Student: The target is an HTH iclR-type domain-containing protein.

Target sequence: MSVQTNKSSEKVLDVLTVMLGHFAHGLTPGELAKATDLSPSSITRYVATLEEAGFAERIPETGRIRPSVKLAQHAVAILRSLEAARSRLDELTTRITIER

Starting minibinder: SEEENFKKAIKLSMLAQVMKNRLKEKIEKLSELGADEDLVAQFKVKAAEFFKSAKKIIKKAAKTGDFEGALEKMFNKYQKVSRKLEKAIKEALQ

Computed backbone of the complex, before any changes:
Amino acid sequence: MSVQTNKSSEKVLDVLTVMLGHFAHGLTPGELAKATDLSPSSITRYVATLEEAGFAERIPETGRIRPSVKLAQHAVAILRSLEAARSRLDELTTRITIER
Amino acid sequence: SEEENFKKAIKLSMLAQVMKNRLKEKIEKLSELGADEDLVAQFKVKAAEFFKSAKKIIKKAAKTGDFEGALEKMFNKYQKVSRKLEKAIKEALQ
Repeated sequence: MSVQTNKSSEKVLDVLTVMLGHFAHGLTPGELAKATDLSPSSITRYVATLEEAGFAERIPETGRIRPSVKLAQHAVAILRSLEAARSRLDELTTRITIER
Repeated sequence: SEEENFKKAIKLSMLAQVMKNRLKEKIEKLSELGADEDLVAQFKVKAAEFFKSAKKIIKKAAKTGDFEGALEKMFNKYQKVSRKLEKAIKEALQ
């Protein structure tokens, strides 16, 4: 992987991270450019990349850009599953370590 | 592949944000229960530090391909903060 490829991937992840912080209302391209310190042309290209891959979407009513709701729902489900699995392990550990 | 690693990094980034939002919700609950202002501020710092660490973990995983290790590290860090916060909430409910 070239240095330029890694740099572009990191910038796209930075753009997504900013979007994730404003999920309810989304952000305009100008707000994204300001928050990431990237040029408007770079923001246009990175947003298009995220949209094409299914990671970002436009809010129909305002045209503002936000992370995919479907992917956010999957992430919530994953976190709930991880928390449940950890809770079951803690419960088993407690039962095994009960003093007699 | 590089493309698969990138997609996995995006998915982990989404998960990290959900974890951050979950911590934020708990911190807001702690504040609403009347907890000490300094304690609430300390948890806000801990949540920000978690998210900063999560971003570093994800970027490293995008280079190395070790997403299972990254997920485990990220979740463990999240849980340390989350459990302390749940304990504080329980004490505030007393």

All structures, and all verdicts on whether binding strengthens, weakens or holds, are computed rather than measured.

The first step changes the binder's Gln17 to Tyr, Met19 to Leu and Gln79 to Trp. What happens?

Tutor: The modelled interface deteriorates. Tyr17 still meets target Leu20, adding a hydrogen bond to its backbone, and Leu19 still meets target Leu79. Where Gln79 only grazed the target, Trp79 lies against its Glu83, Arg86 and Ser87 and hydrogen-bonds to its Asp90. These added contacts don't explain the setback. The starting design remains the baseline.

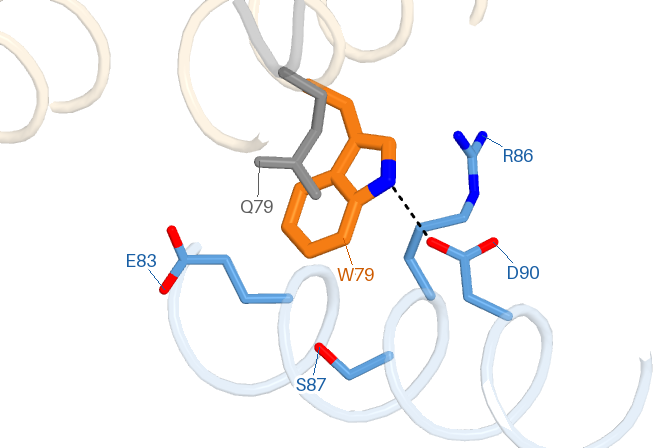
Gln79 to Trp, with the old side chain gray, the new one orange, and target Glu83, Arg86, Ser87 and Asp90 blue. Dashes in these pictures mark polar contacts in a single prediction; only those that persist from model to model count as bonds in the text.

Student: What about the binder's Ser13 to Ala?

Tutor: The interface holds level, so the baseline stays. Serine skims target Leu13, Leu16 and Leu20, and alanine skims the first two, suggesting that the hydroxyl contributes little.

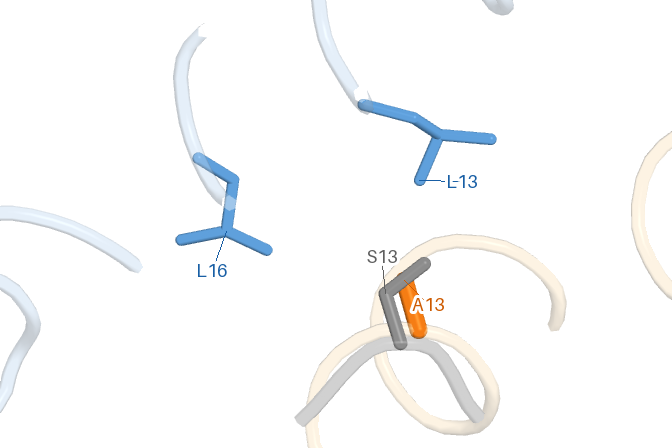
Ser13 to Ala, beside target Leu13 and Leu16.

Student: And Phe6 to Leu, in the binder's first helix?

Tutor: This improves the modelled interface and becomes the baseline. Both side chains rest against target Ser9, Val12 and Leu13. The smaller, branched leucine may fit this largely nonpolar patch more comfortably than a ring, though the contacts alone don't show why.

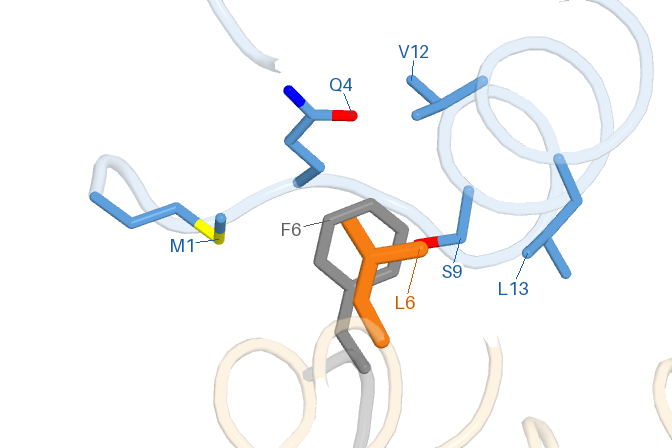
Phe6 to Leu, near target Ser9, Val12 and Leu13.

Student: How does the binder fare with Ser13 to Ala, Asn76 to Lys and Gln79 to Met?

Tutor: About the same, and none is kept. Ala13 stays marginal, and neither Asn76 nor Lys76 engages the target consistently here. Met79 leans more fully on target Arg86 than glutamine did, while binder Leu6 loses target Leu13.

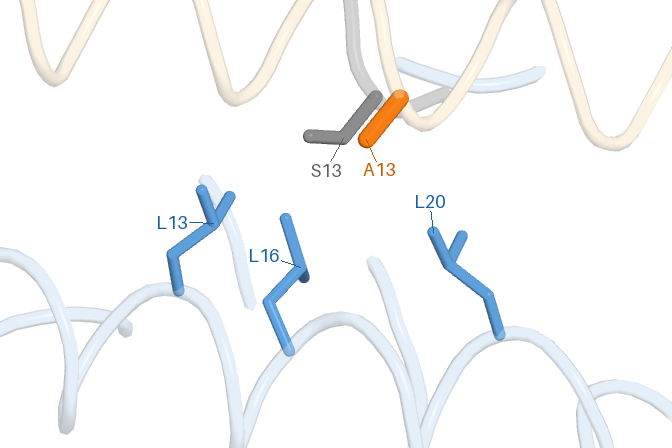
Ser13 to Ala, with target Leu13, Leu16 and Leu20.

Student: What does Lys59 to Arg do in the binder's second helix?

Tutor: The modelled interface improves, and Arg59 joins the baseline. The local contacts don't account for it: lysine formed a salt bridge with target Asp14, whereas arginine has no lasting partner here. Binder Lys11 gains contact with target Phe55, so the benefit may be indirect.

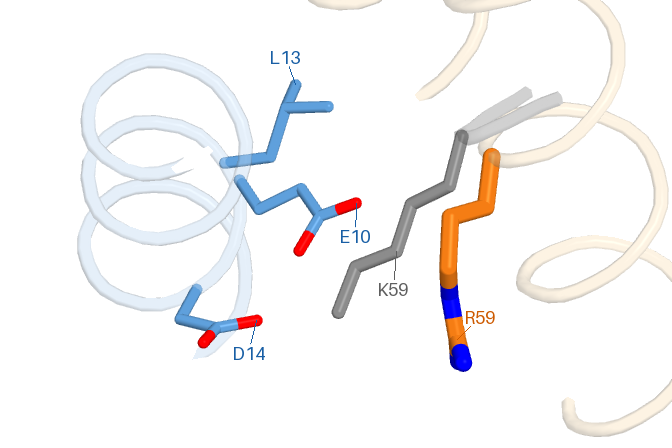
Lys59 to Arg, with target Glu10, Leu13 and Asp14.

Student: And Asn76 to Ser, in the binder's third helix?

Tutor: There is no appreciable change, so asparagine stays. In this baseline it hydrogen-bonds to target Arg86. The shorter serine gives up that bond, which is apparently worth little.

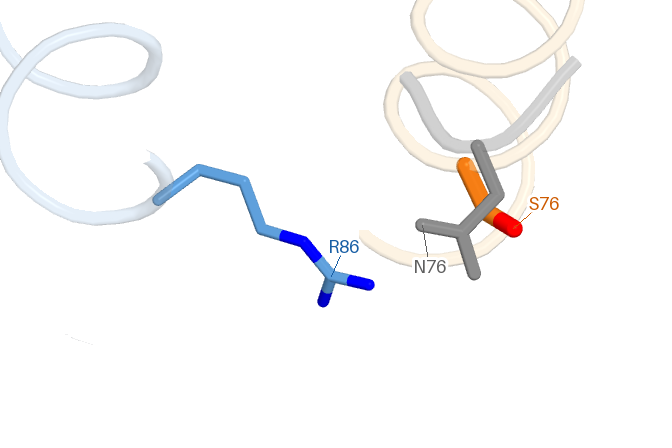
Asn76 to Ser, with target Arg86.

Student: Suppose the binder's Arg83 goes to Ala.

Tutor: The result is comparable, and the baseline stands. Arginine forms a salt bridge with target Asp90 but also sits near the positive target Arg86. Alanine removes both attraction and repulsion, which may roughly cancel.

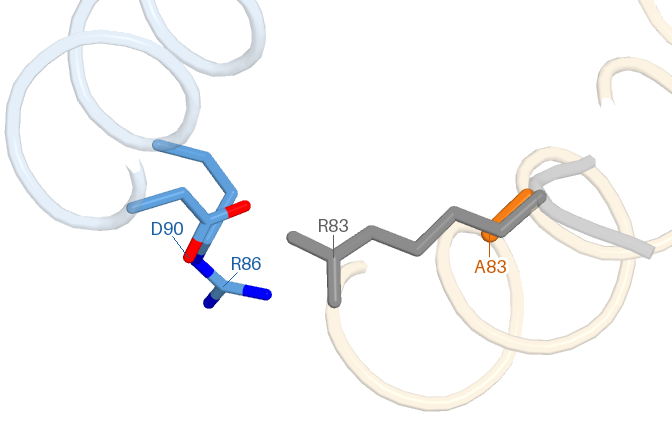
Arg83 to Ala, with target Arg86 and Asp90.

Student: What comes of combining the binder's Leu6 to His, Phe75 to Tyr and Asn76 to Asp?

Tutor: The modelled interface deteriorates sharply, and the step is discarded. The binder can no longer be placed reliably, so only the old contacts offer clues. Leu6 met target Ser9, Val12 and Leu13, Phe75 met target Leu79, Leu82, Glu83 and Arg86, and Asn76 bonded to that arginine. Adding polarity at both hydrophobic patches could be costly, but no single replacement can be blamed.

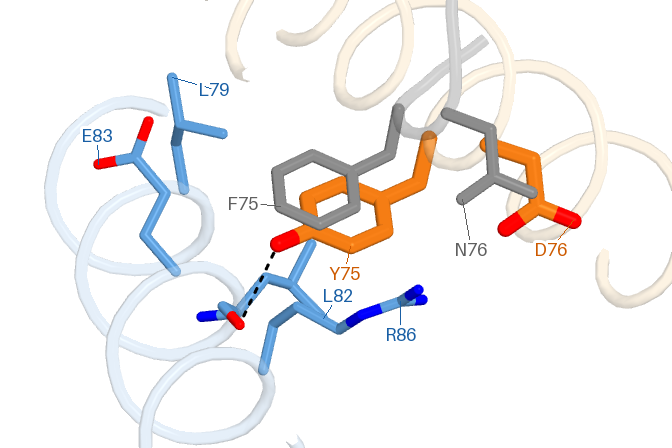
Phe75 to Tyr and Asn76 to Asp, with target Leu79, Leu82, Glu83 and Arg86.

Student: How about Glu2 to His, Lys7 to Val and Gln17 to Leu in the binder?

Tutor: Together they make the modelled interface deteriorate, and they are dropped. His2 keeps a hydrogen bond to target Asn6 but loses glutamate's contact with target Thr5. Val7 and Leu17 retain their respective partners, target Phe55 and Leu20. With so little altered, the cause is unclear.

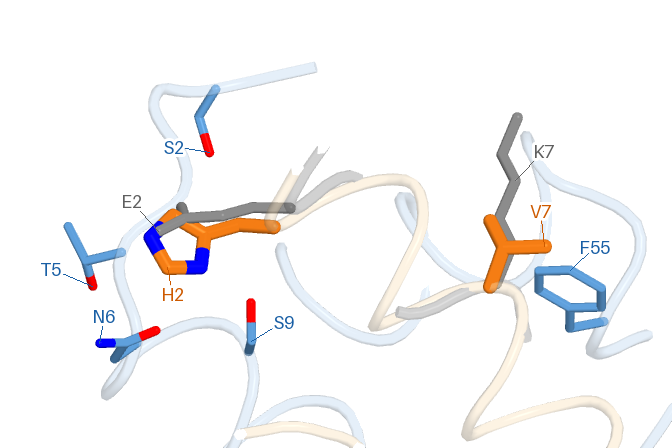
Glu2 to His and Lys7 to Val, near target Thr5, Asn6 and Phe55.

Student: And the binder's Ala9 to Leu, Leu15 to Asn and Val18 to Asn?

Tutor: A large deterioration follows, with no dependable binding arrangement predicted, so the baseline is retained. Ala9 sat against target Leu13, while Leu15 and Val18 together covered target Ala75, Val76, Ile78 and Leu79. Burying an asparagine amide without hydrogen-bond partners is generally unfavorable, and Leu9 might crowd its site. The step doesn't separate these possibilities.

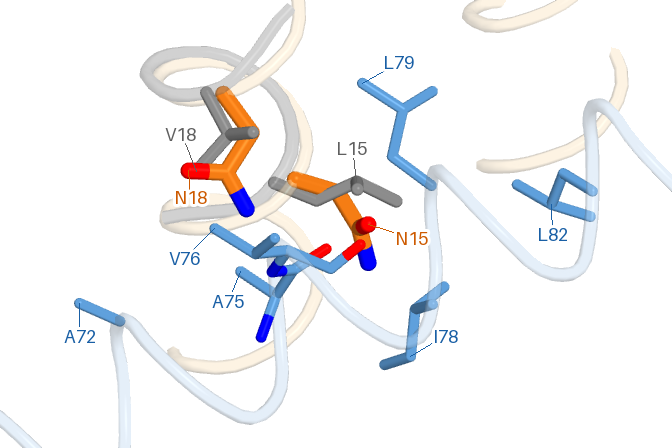
Val18 to Asn and Leu15 to Asn, overlaid on the earlier design's pose, with target Ala75, Val76, Ile78 and Leu79.

Student: What if the binder's Asn76 changes to Trp?

Tutor: The interface is essentially unmoved, and tryptophan isn't adopted. The bond to target Arg86 disappears and the big ring finds no regular partner. As with serine and lysine, the position seems to matter little.

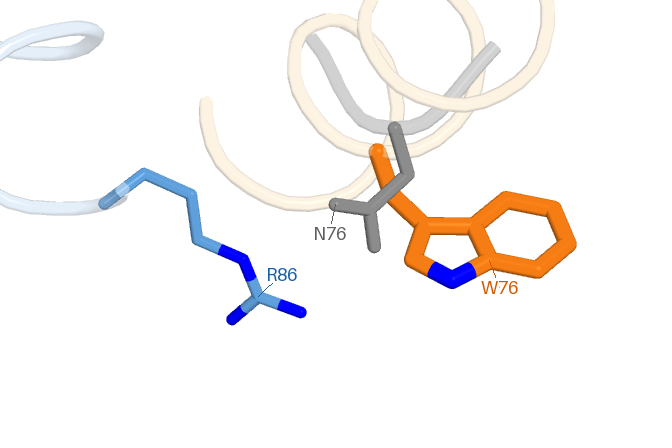
Asn76 to Trp, with target Arg86.

Student: What follows from Ala9 to Tyr, Met14 to Leu and Phe75 to His in the binder?

Tutor: The modelled interface deteriorates severely, leaving the binder's placement uncertain, and nothing carries forward. The flexible Met14 had reached among target Leu20, Pro67, Leu71, Ala72 and Ala75, which a branched leucine may not manage. Tyr9 could also be too bulky beside target Leu13, or His75 too polar for target Leu79 and Leu82.

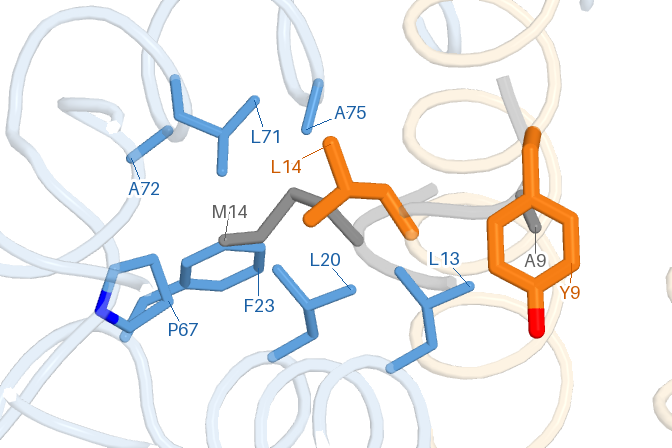
Met14 to Leu and Ala9 to Tyr, with target Leu13, Leu20, Pro67, Leu71, Ala72 and Ala75.

Student: And the binder's Gln79 to Met by itself?

Tutor: It makes no real difference, so glutamine remains. Glutamine brushes target Arg86, and methionine only brushes that residue and target Glu83, consistent with a position at the rim.

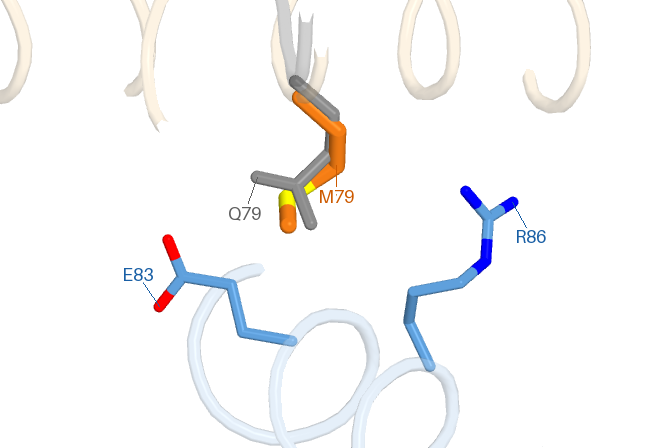
Gln79 to Met, beside target Glu83 and Arg86.

Student: What about the binder's Phe75 to Arg?

Tutor: Here the modelled interface deteriorates, and phenylalanine is kept. Arginine still reaches target Leu82, but loses the ring's packing with target Leu79, Glu83 and Arg86, and brings a positive charge near that arginine. Binder Asn76 also loses its hydrogen bond. Poorer hydrophobic coverage and charge repulsion are plausible causes.

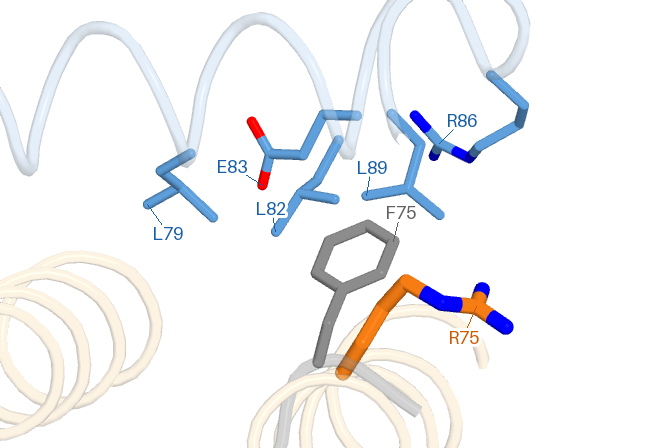
Phe75 to Arg, with target Leu79, Leu82, Glu83 and Arg86.

Student: How do the binder's Lys11 to Arg, Ser13 to Ala and Gln17 to Lys turn out?

Tutor: With these the modelled interface improves, and all three enter the baseline. Like their predecessors, Arg11 lies against target Phe55, Lys17 meets target Leu20, and Ala13 makes only glancing contact. Binder Leu6 loses target Leu13, so the contacts offer no clear explanation. Ala13 was neutral alone in an earlier design, which hints at the other two replacements without isolating either.

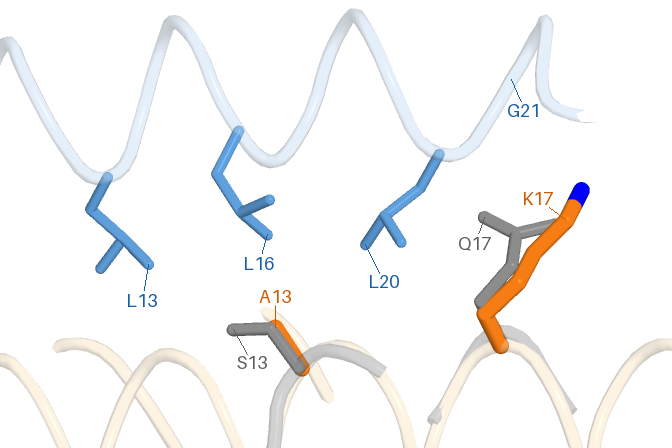
Gln17 to Lys and Ser13 to Ala, with target Leu13, Leu16, Leu20 and Gly21.

Student: And the binder's Ile10 to Val?

Tutor: The interface holds steady, and isoleucine stays. Valine keeps contact with target Leu16 and Phe55, while binder Leu6 regains target Leu13. A slightly smaller hydrophobic side chain appears sufficient.

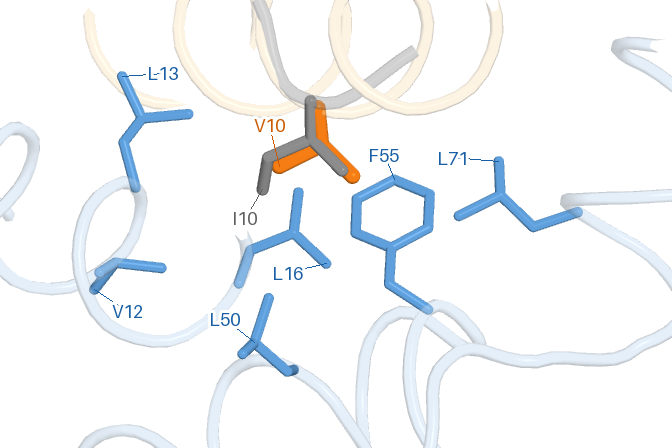
Ile10 to Val, near target Leu13, Leu16 and Phe55.

Student: Which design is best overall?

Tutor: The one carrying Phe6 to Leu, Lys11 to Arg, Ser13 to Ala, Gln17 to Lys and Lys59 to Arg. Its interface is confidently modelled and greatly improved over the start. In this complex, binder Arg59 does form a salt bridge with target Asp14.

Final sequence: SEEENLKKAIRLAMLAKVMKNRLKEKIEKLSELGADEDLVAQFKVKAAEFFKSAKKIIRKAAKTGDFEGALEKMFNKYQKVSRKLEKAIKEALQ

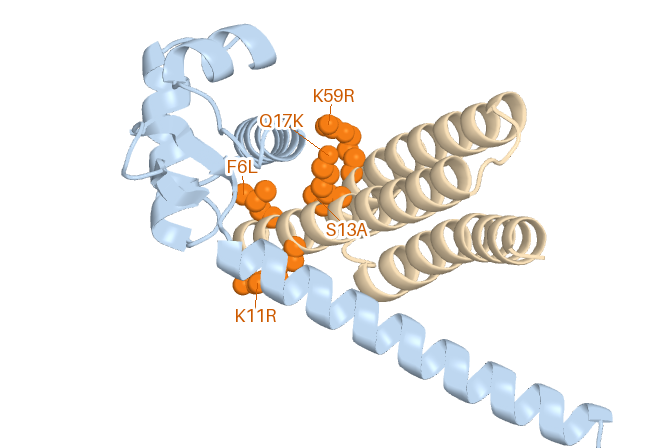
The whole final complex, with the target pale blue, the binder pale orange, and side chains that differ from the start as orange spheres.

Student: So what does this target want from a binder?

Tutor: The predictions favor a hydrophobic face on the binder's first helix. Leucine is preferred to phenylalanine at position 6, by target Val12, and isoleucine or valine serves at 10, against target Leu16 and Phe55. Binder Met14, Leu15, Val18 and Met19 cover target Leu20 and the nonpolar surface from Leu71 to Leu79. On the binder's third helix, Phe75 supplies a nonpolar ring for target Leu79 and Leu82.

Around that core, the favored design has long, positive side chains at 11, 17 and 59, while its Arg22 and Tyr78 make polar contacts with target Glu83. Binder positions 13, 76, 79 and 83 tolerate the single replacements tried.

The predictions argue against arginine at binder position 75. They also caution against polar side chains at 6, 15, 18 and 75, bulk at 9 and replacing Met14, although that evidence comes from combined replacements. Extra contacts at the rim are no guarantee of stronger predicted binding.